# Mutating a nanobody against a MoaF-like protein

The target is a MoaF-like domain-containing protein from *Conidiobolus coronatus*.

Target sequence: MKYFLTILFATIFGLSTTVSARLTTNPLIGKTLKFSYPKEGYEYISKYLNETHLEWKILKTPDNQPVRTGTEAYTFRKIAKNIYFISWSEANGTDVIHIIDMNESKIFAHITFKDEQNPDGRRKKLNREGFVIDQT

Starting nanobody, numbered sequentially along the chain: EVQLVESGGGLVQAGGSLRLSCVASGITIAGLALAWYRQPPGNERDWVATIFKRNIFYADSVKGRFTVSRDNAKNTLYLQMNSLEPEDTATYYCWDEINGIWGQGTLVTVSS

In silico complex, binder last:
Amino acid sequence: MKYFLTILFATIFGLSTTVSARLTTNPLIGKTLKFSYPKEGYEYISKYLNETHLEWKILKTPDNQPVRTGTEAYTFRKIAKNIYFISWSEANGTDVIHIIDMNESKIFAHITFKDEQNPDGRRKKLNREGFVIDQT
Amino acid sequence: EVQLVESGGGLVQAGGSLRLSCVASGITIAGLALAWYRQPPGNERDWVATIFKRNIFYADSVKGRFTVSRDNAKNTLYLQMNSLEPEDTATYYCWDEINGIWGQGTLVTVSS
Repeated sequence: MKYFLTILFATIFGLSTTVSARLTTNPLIGKTLKFSYPKEGYEYISKYLNETHLEWKILKTPDNQPVRTGTEAYTFRKIAKNIYFISWSEANGTDVIHIIDMNESKIFAHITFKDEQNPDGRRKKLNREGFVIDQT
Repeated sequence: EVQLVESGGGLVQAGGSLRLSCVASGITIAGLALAWYRQPPGNERDWVATIFKRNIFYADSVKGRFTVSRDNAKNTLYLQMNSLEPEDTATYYCWDEINGIWGQGTLVTVSS
């Protein structure tokens, strides 16, 4: 990994920042990715707004449930060339991990949530496989 | 105008094989997310298989018997259907997920 010079400086009566770009910190920022899970019949879009927040919107459910959207604080990690780990926790107690492989246009999702029938026990989990379309 | 035209349907005995084709015009199939659906007589349309780049997905009911593929040079999506069962009797449609376009369908009848 290469570091470019990060220059932070304040100008008169203002703060002006010149940021030395690291080679590929989070290349998903500014992208809109559509995720399709054909086996489960789900489609949704994620927009990676900045280093800290993404917005998601459900486009399709298997039984035409209402469209939902959310904004989440996410963690990003590049785990290999064009392969990214994204995770977040939702206010309703749902936790989400995405592995996005842009080389193969593939997504793996691991989702956990409270088991209402056994709230002190193991969490329920879902694993989904799908593909990703860059709609930017 | 983008069009999808299915062919290759027909009458086949149980245990037999058929190969369906879906020829696209007005668009290059490379880069599309393409799927097969089927509608059994008197029933709703069911998902069968999807292909996007090297990602391939099958409904559990057809996995191991059906194979989806594409030939970009012929601009054609295929469904190879082996070990056919009477329950596979349906009109088969191809679907372009990117543009939201259905083909007109091809009828497959599997006799006992």

All structures and binding effects described here are inferred by computation, not observed in experiments.

1. Introduce Asn55Trp and what you get is a predicted decline in binding. Asn55, in the binder's CDR2 loop, hydrogen-bonds to the backbone of target Glu104 and Ser105 and rests against Phe131. Tryptophan keeps the Glu104 bond but gives up Ser105 and Phe131 for Lys106, while binder Phe52 loses target Ile133 and binder Glu97 gains it. The large ring probably disturbs the local fit, and the starting design stays.

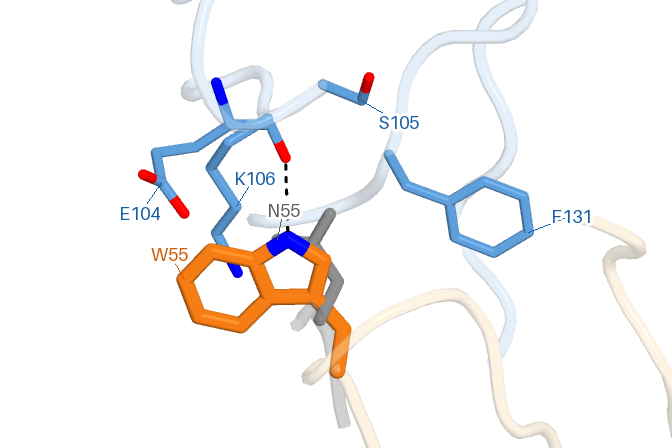
Asn55Trp beside target Glu104, Ser105, Lys106 and Phe131, with the old side chain gray, the new one orange and target residues blue. Each close-up shows one of several predicted models, with close polar atoms joined by dashes; the text goes by what most predictions agree on, which may be fewer bonds.

2. Owing to Phe57Tyr, the modelled complex weakens sharply, and no reliable binding arrangement emerges. Binder Phe57, also in CDR2, lies against target Pro38, Glu129, Gly130 and Phe131. Tyrosine adds only a hydroxyl, which suggests that this site lacks either room or a partner for a polar tip.

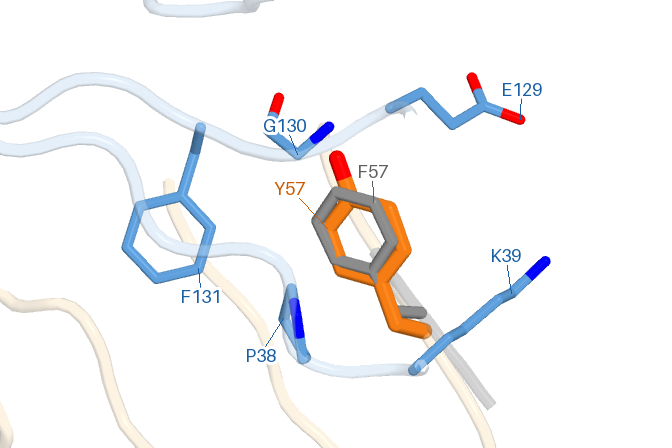
Phe57Tyr with target Pro38, Lys39, Glu129, Gly130 and Phe131.

3. Were the binder to take on Asn55Glu, the predicted result would be a large loss of binding, with its placement uncertain. Asparagine's amide can donate hydrogen bonds to the target backbone at Glu104 and Ser105. Glutamate cannot, and it may also be repelled by the negative side chain of target Glu104.

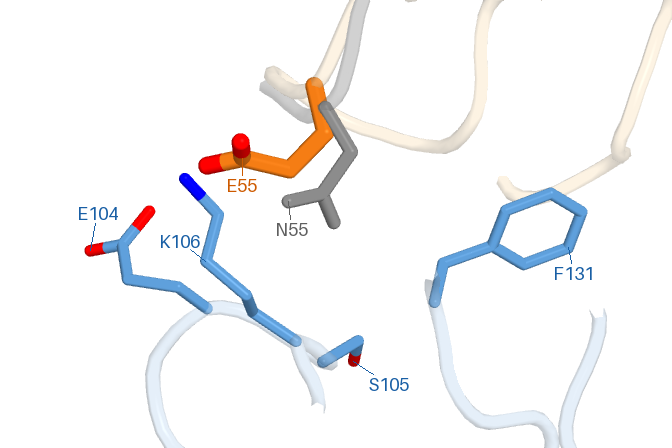
Asn55Glu overlaid on the earlier pose, near target Glu104, Ser105, Lys106 and Phe131.

4. In the Thr50Pro mutant, the predicted interaction is greatly weakened and has no dependable geometry. Binder Thr50, at the start of CDR2, touches target Pro38 and Phe131. Proline restricts the backbone and removes its amide hydrogen, so it may distort this part of the binder.

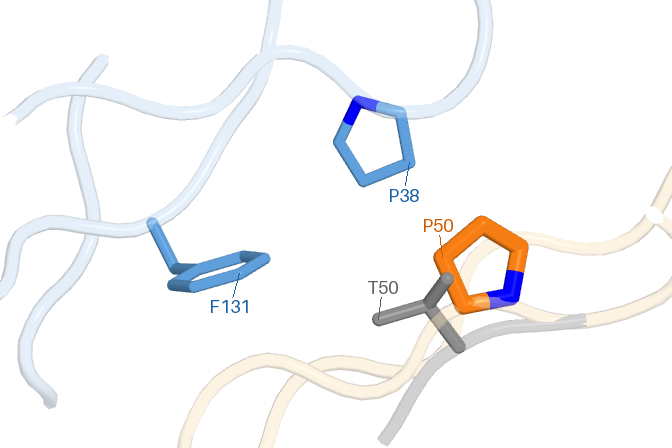
Thr50Pro overlaid on the earlier pose, with target Pro38 and Phe131.

5. Introduce Thr50Met and predicted binding falls steeply, again without a trustworthy model of the complex. Methionine is hydrophobic, as are target Pro38 and Phe131, but it is much longer than threonine. The space beside them may admit only a compact side chain.

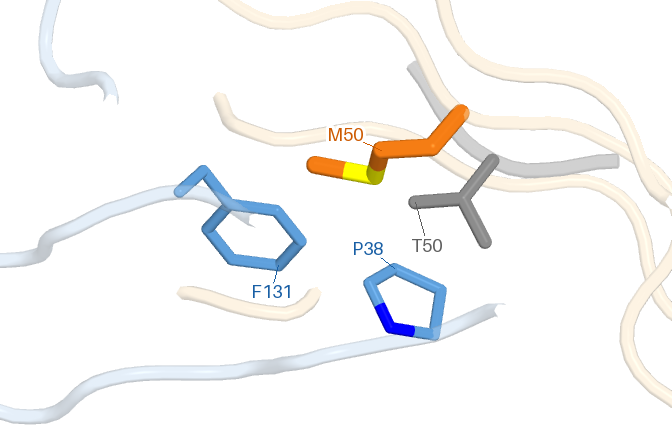
Thr50Met beside target Pro38 and Phe131.

6. Owing to Thr50Val, Phe52Tyr, Arg54Lys and Asn55Ile together, the modelled complex weakens. In the binder's CDR2, Val50 keeps threonine's contacts, and Tyr52 holds target Phe131 and Ile133 but loses Ser105. Lys54 only grazes target Glu104, with which arginine forms a salt bridge. Ile55 trades backbone hydrogen bonds for packing against target Ser105, Lys106 and Phe131. The lost polar interactions may matter, but no single mutation can be blamed.

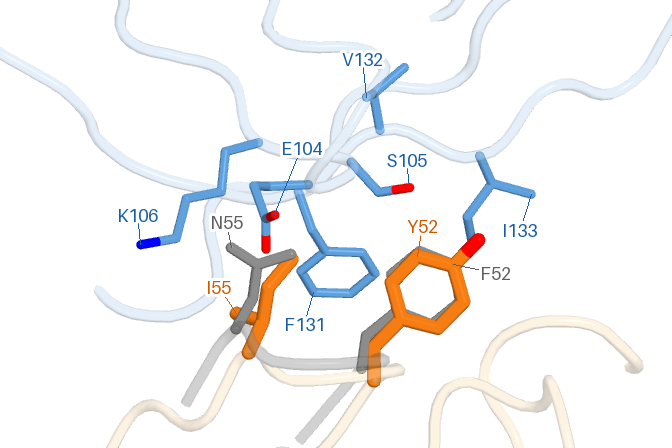
Asn55Ile and Phe52Tyr with target Glu104 to Lys106 and Phe131 to Ile133.

7. Were the binder to take on Phe57Gly, a severe loss of binding would be expected, with no convincing fit to the target. Glycine removes the ring that covers target Pro38 and Glu129 to Phe131. This probably leaves a gap and also loosens the binder's backbone.

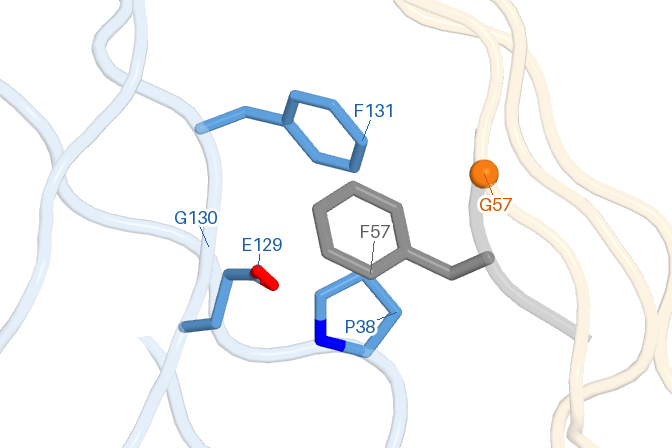
Phe57Gly with target Pro38, Glu129, Gly130 and Phe131.

8. In the Phe52Pro mutant, the predicted interaction is much weaker, and the binder cannot be placed reliably. Binder Phe52 spans target Ser105, Phe131 and Ile133. Proline is probably too short to cover that surface and may bend CDR2 out of shape.

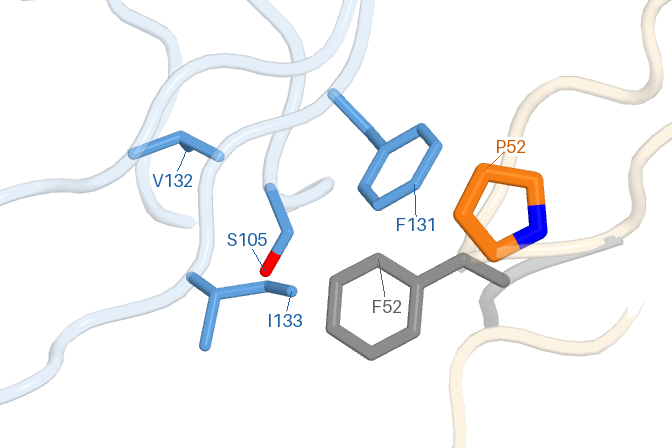
Phe52Pro overlaid on the earlier pose, with target Ser105, Phe131, Val132 and Ile133.

9. Introduce Glu97Trp and what you get is a predicted improvement in binding. Glu97, in the binder's CDR3, forms a salt bridge with target Lys34, hydrogen-bonds to Ser36 and touches Phe131, but it also sits near the like-charged Glu43. Tryptophan lies against all of these and Ile133, and hydrogen-bonds to Glu43. Relief of repulsion and aromatic packing plausibly outweigh the lost salt bridge, even though binder Asn55 slips off target Phe131. This mutant becomes the best design so far.

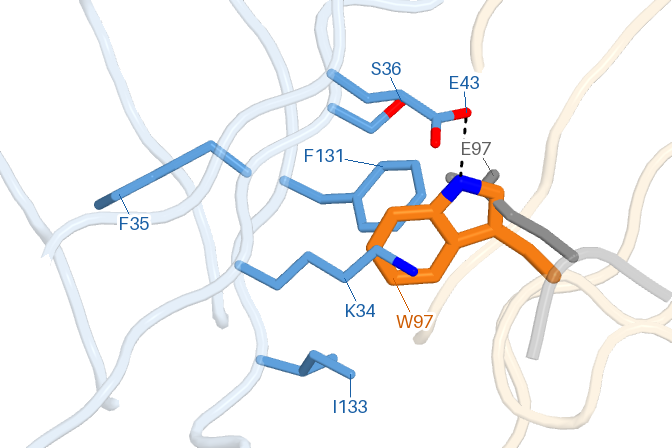
Glu97Trp among target Lys34, Phe35, Ser36, Glu43, Phe131 and Ile133.

10. Owing to Ala33Leu, Phe52Tyr, Arg54Asn and Asn55Arg, the modelled complex weakens greatly and has no well-defined arrangement. Leucine may crowd the spot where Ala33, in the binder's CDR1, meets target Phe131. Asn54 lacks the charge to pair with target Glu104, and Arg55 would bring positive charge near target Lys106. These possibilities cannot be separated from each other or from the effect of Tyr52.

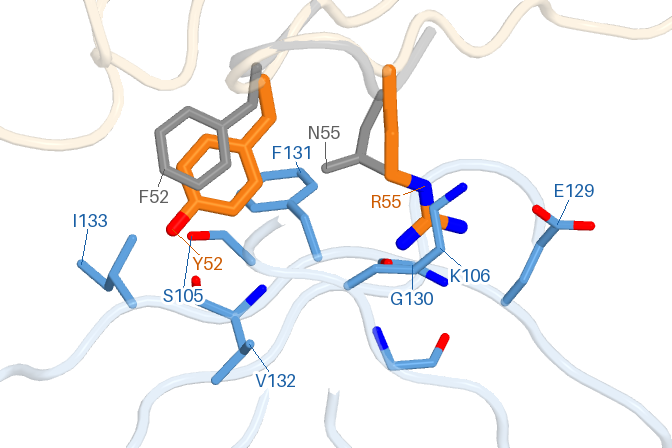
Asn55Arg and Phe52Tyr overlaid on the earlier pose, near target Ser105 to Ile107 and Glu129 to Ile133.

11. Were the binder to take on Arg54Met, the predicted result would be a loss of binding. Methionine is long but uncharged, and it merely brushes target Glu104, where arginine makes a salt bridge. As this is the only mutation, it suggests that the charge pair is useful.

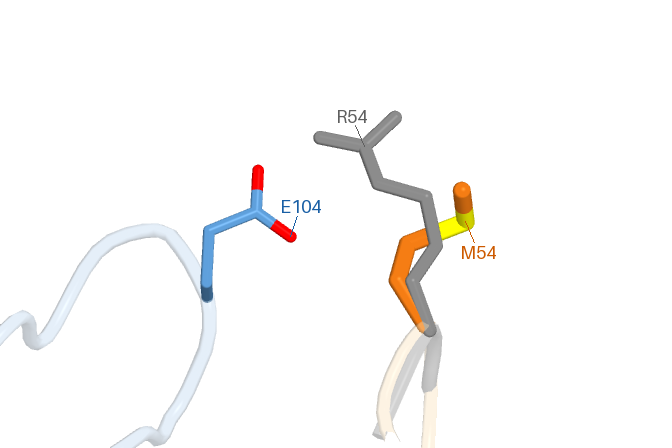
Arg54Met beside target Glu104.

12. In the Phe57Val mutant, the predicted interaction is weakened. Valine touches target Phe131 but misses Pro38, Glu129 and Gly130, which the ring covers in the best design so far. Binder Ala33 also loses target Phe131, and binder Thr50 loses Pro38. Binder Trp97 gains target Phe35, and binder Lys63 moves away from the like-charged target Lys39, but these apparently cannot make up for the missing ring.

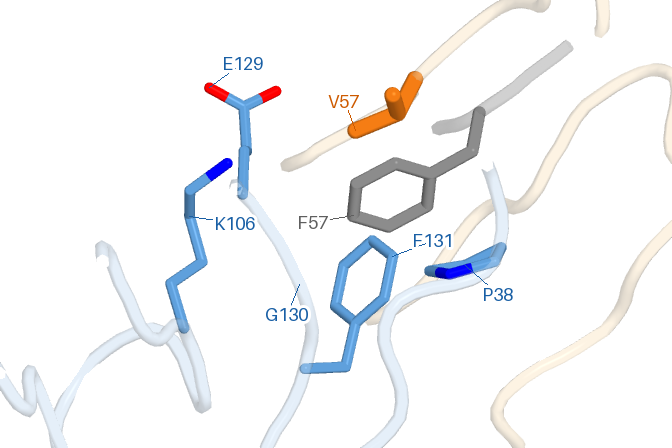
Phe57Val with target Pro38, Lys106, Glu129, Gly130 and Phe131.

13. Introduce Ile29Leu, Ala33Pro, Phe52Tyr and Asn55Leu, and predicted binding improves. Binder position 29, in CDR1, has no stable contact before or after. Pro33 keeps target Phe131 and adds Ile133, while Tyr52 preserves phenylalanine's contacts. Leu55 gives up the backbone hydrogen bonds but lies against target Lys106 and Phe131. Binder Thr50 loses Phe131, and Arg54 loses its salt bridge. Better hydrophobic packing may compensate, although no mutation can be credited alone. All four are carried forward with Trp97.

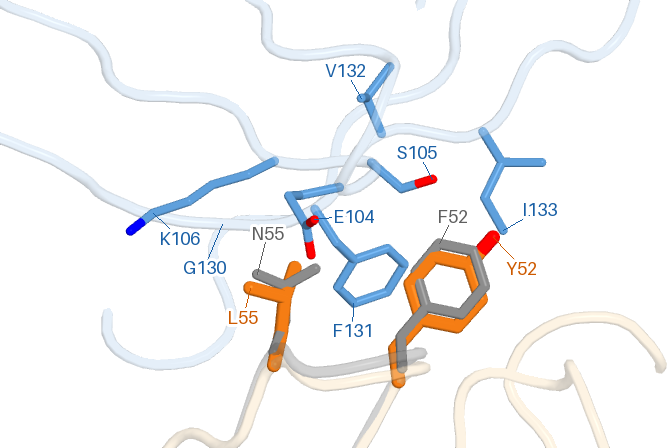
Phe52Tyr and Asn55Leu with target Glu104 to Lys106 and Gly130 to Ile133.

14. Owing to Trp97Tyr, the modelled complex strengthens. Tyrosine keeps only target Phe131, losing Lys34, Ser36, Ile133 and Glu43 with its hydrogen bond, so its own contacts do not explain the gain. However, binder Thr50 returns to Phe131, and binder Arg54 regains its salt bridge with target Glu104. The smaller ring may let CDR2 settle more favorably. This mutant is now the best design so far.

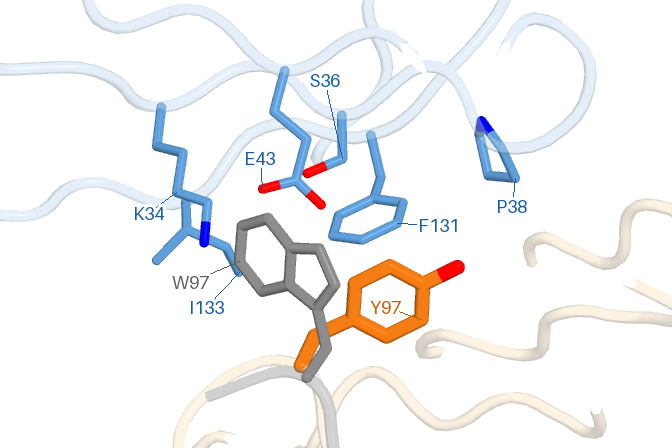
Trp97Tyr with target Lys34, Ser36, Pro38, Glu43, Phe131 and Ile133.

15. Were the binder to take on Tyr52Ile, the predicted result would be a large loss of binding. Isoleucine keeps target Ser105 and Phe131 but loses Ile133, and the binder shifts. Its Pro33, Trp47 and Thr50 leave target Phe131, Lys39 and Pro38, respectively, while its Trp47, Leu55 and Phe57 pick up Phe131, Glu104 and Lys106. A flat ring at position 52 seems to hold the binder in place as a branched chain cannot.

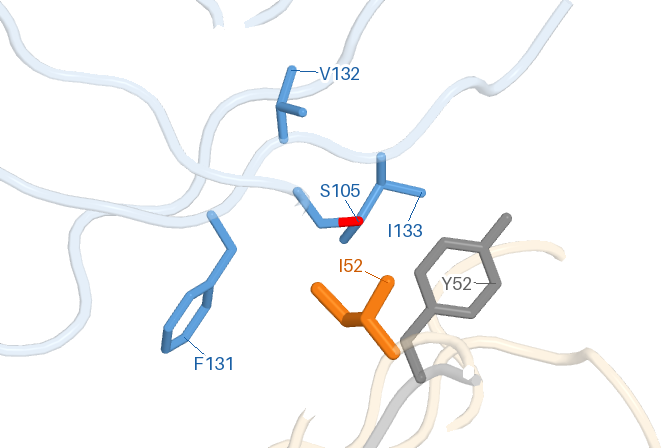
Tyr52Ile with the old binder overlaid on the new pose, beside target Ser105, Phe131, Val132 and Ile133.

16. In the mutant combining Tyr52Phe, Arg54Lys, Leu55Asn and Tyr97Ser, the predicted interaction is greatly weakened. Binder Phe52 keeps tyrosine's contacts, and Asn55 recovers its backbone hydrogen bonds while losing target Lys106. Binder Lys54 scarcely reaches target Glu104, and Ser97 makes no lasting contact in place of the ring on Phe131. These last two losses are plausible causes, but neither is isolated.

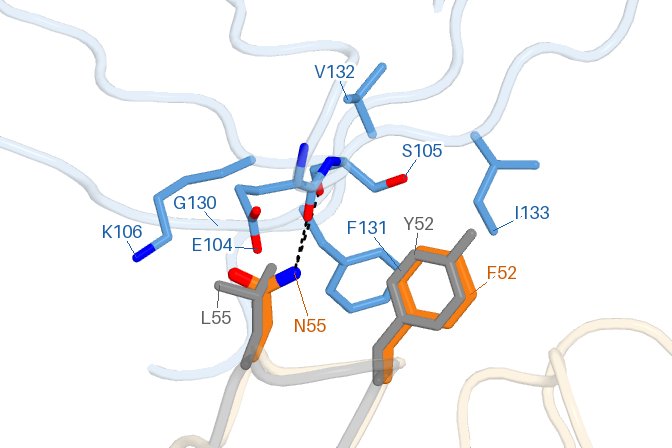
Leu55Asn and Tyr52Phe with target Glu104 to Lys106 and Gly130 to Ile133.

17. Introduce Pro33Ala, Tyr52Ser, Leu55Val and Tyr97Phe, and predicted binding drops sharply, leaving no credible arrangement. Every mutation trims a binder side chain that touches target Phe131. Losing the ring at position 52 is a likely contributor, given mutants 8 and 15, but the individual effects remain unknown.

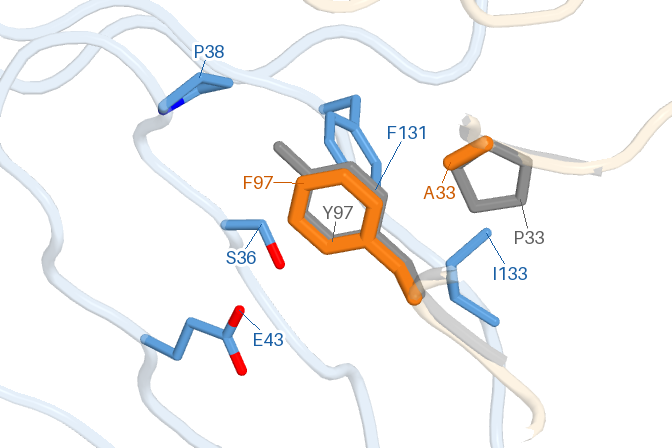
Tyr97Phe and Pro33Ala overlaid on the earlier pose, with target Ser36, Pro38, Glu43, Phe131 and Ile133.

The best design overall is mutant 14, which differs from the start by Ile29Leu, Ala33Pro, Phe52Tyr, Asn55Leu and Glu97Tyr. It is predicted to bind far better than the starting nanobody, and its interface is modelled with confidence.

Final sequence: EVQLVESGGGLVQAGGSLRLSCVASGITLAGLPLAWYRQPPGNERDWVATIYKRLIFYADSVKGRFTVSRDNAKNTLYLQMNSLEPEDTATYYCWDYINGIWGQGTLVTVSS

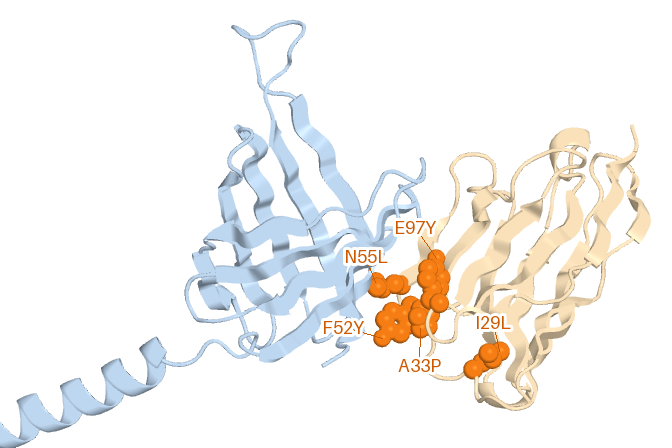
The final complex, with the target pale blue, the binder pale orange and side chains that differ from the start as orange spheres.

The predictions favor a binder that closely surrounds target Phe131 and extends over Ile133 and Pro38. Binder position 52 needs an aromatic ring, and position 57 does best with phenylalanine. Position 50 suits a compact residue such as threonine. Position 97 favors tyrosine, then tryptophan, over a glutamate near target Glu43. Pro33 and Leu55 add hydrophobic packing, although they are supported only as part of a group of mutations.

Around this core, the predictions favor keeping binder Arg54 paired with target Glu104. The final model also has binder Lys53 hydrogen-bonded to target Ser105, Asp60 paired with Lys39, Trp47 against Pro38 and Lys39, and Ile98 against Ile133, though none of these is tested by mutation. The changes to avoid are proline or methionine at binder position 50, loss of the ring at 52 or 57, an added hydroxyl at 57, loss of arginine at 54, and tryptophan or glutamate at 55.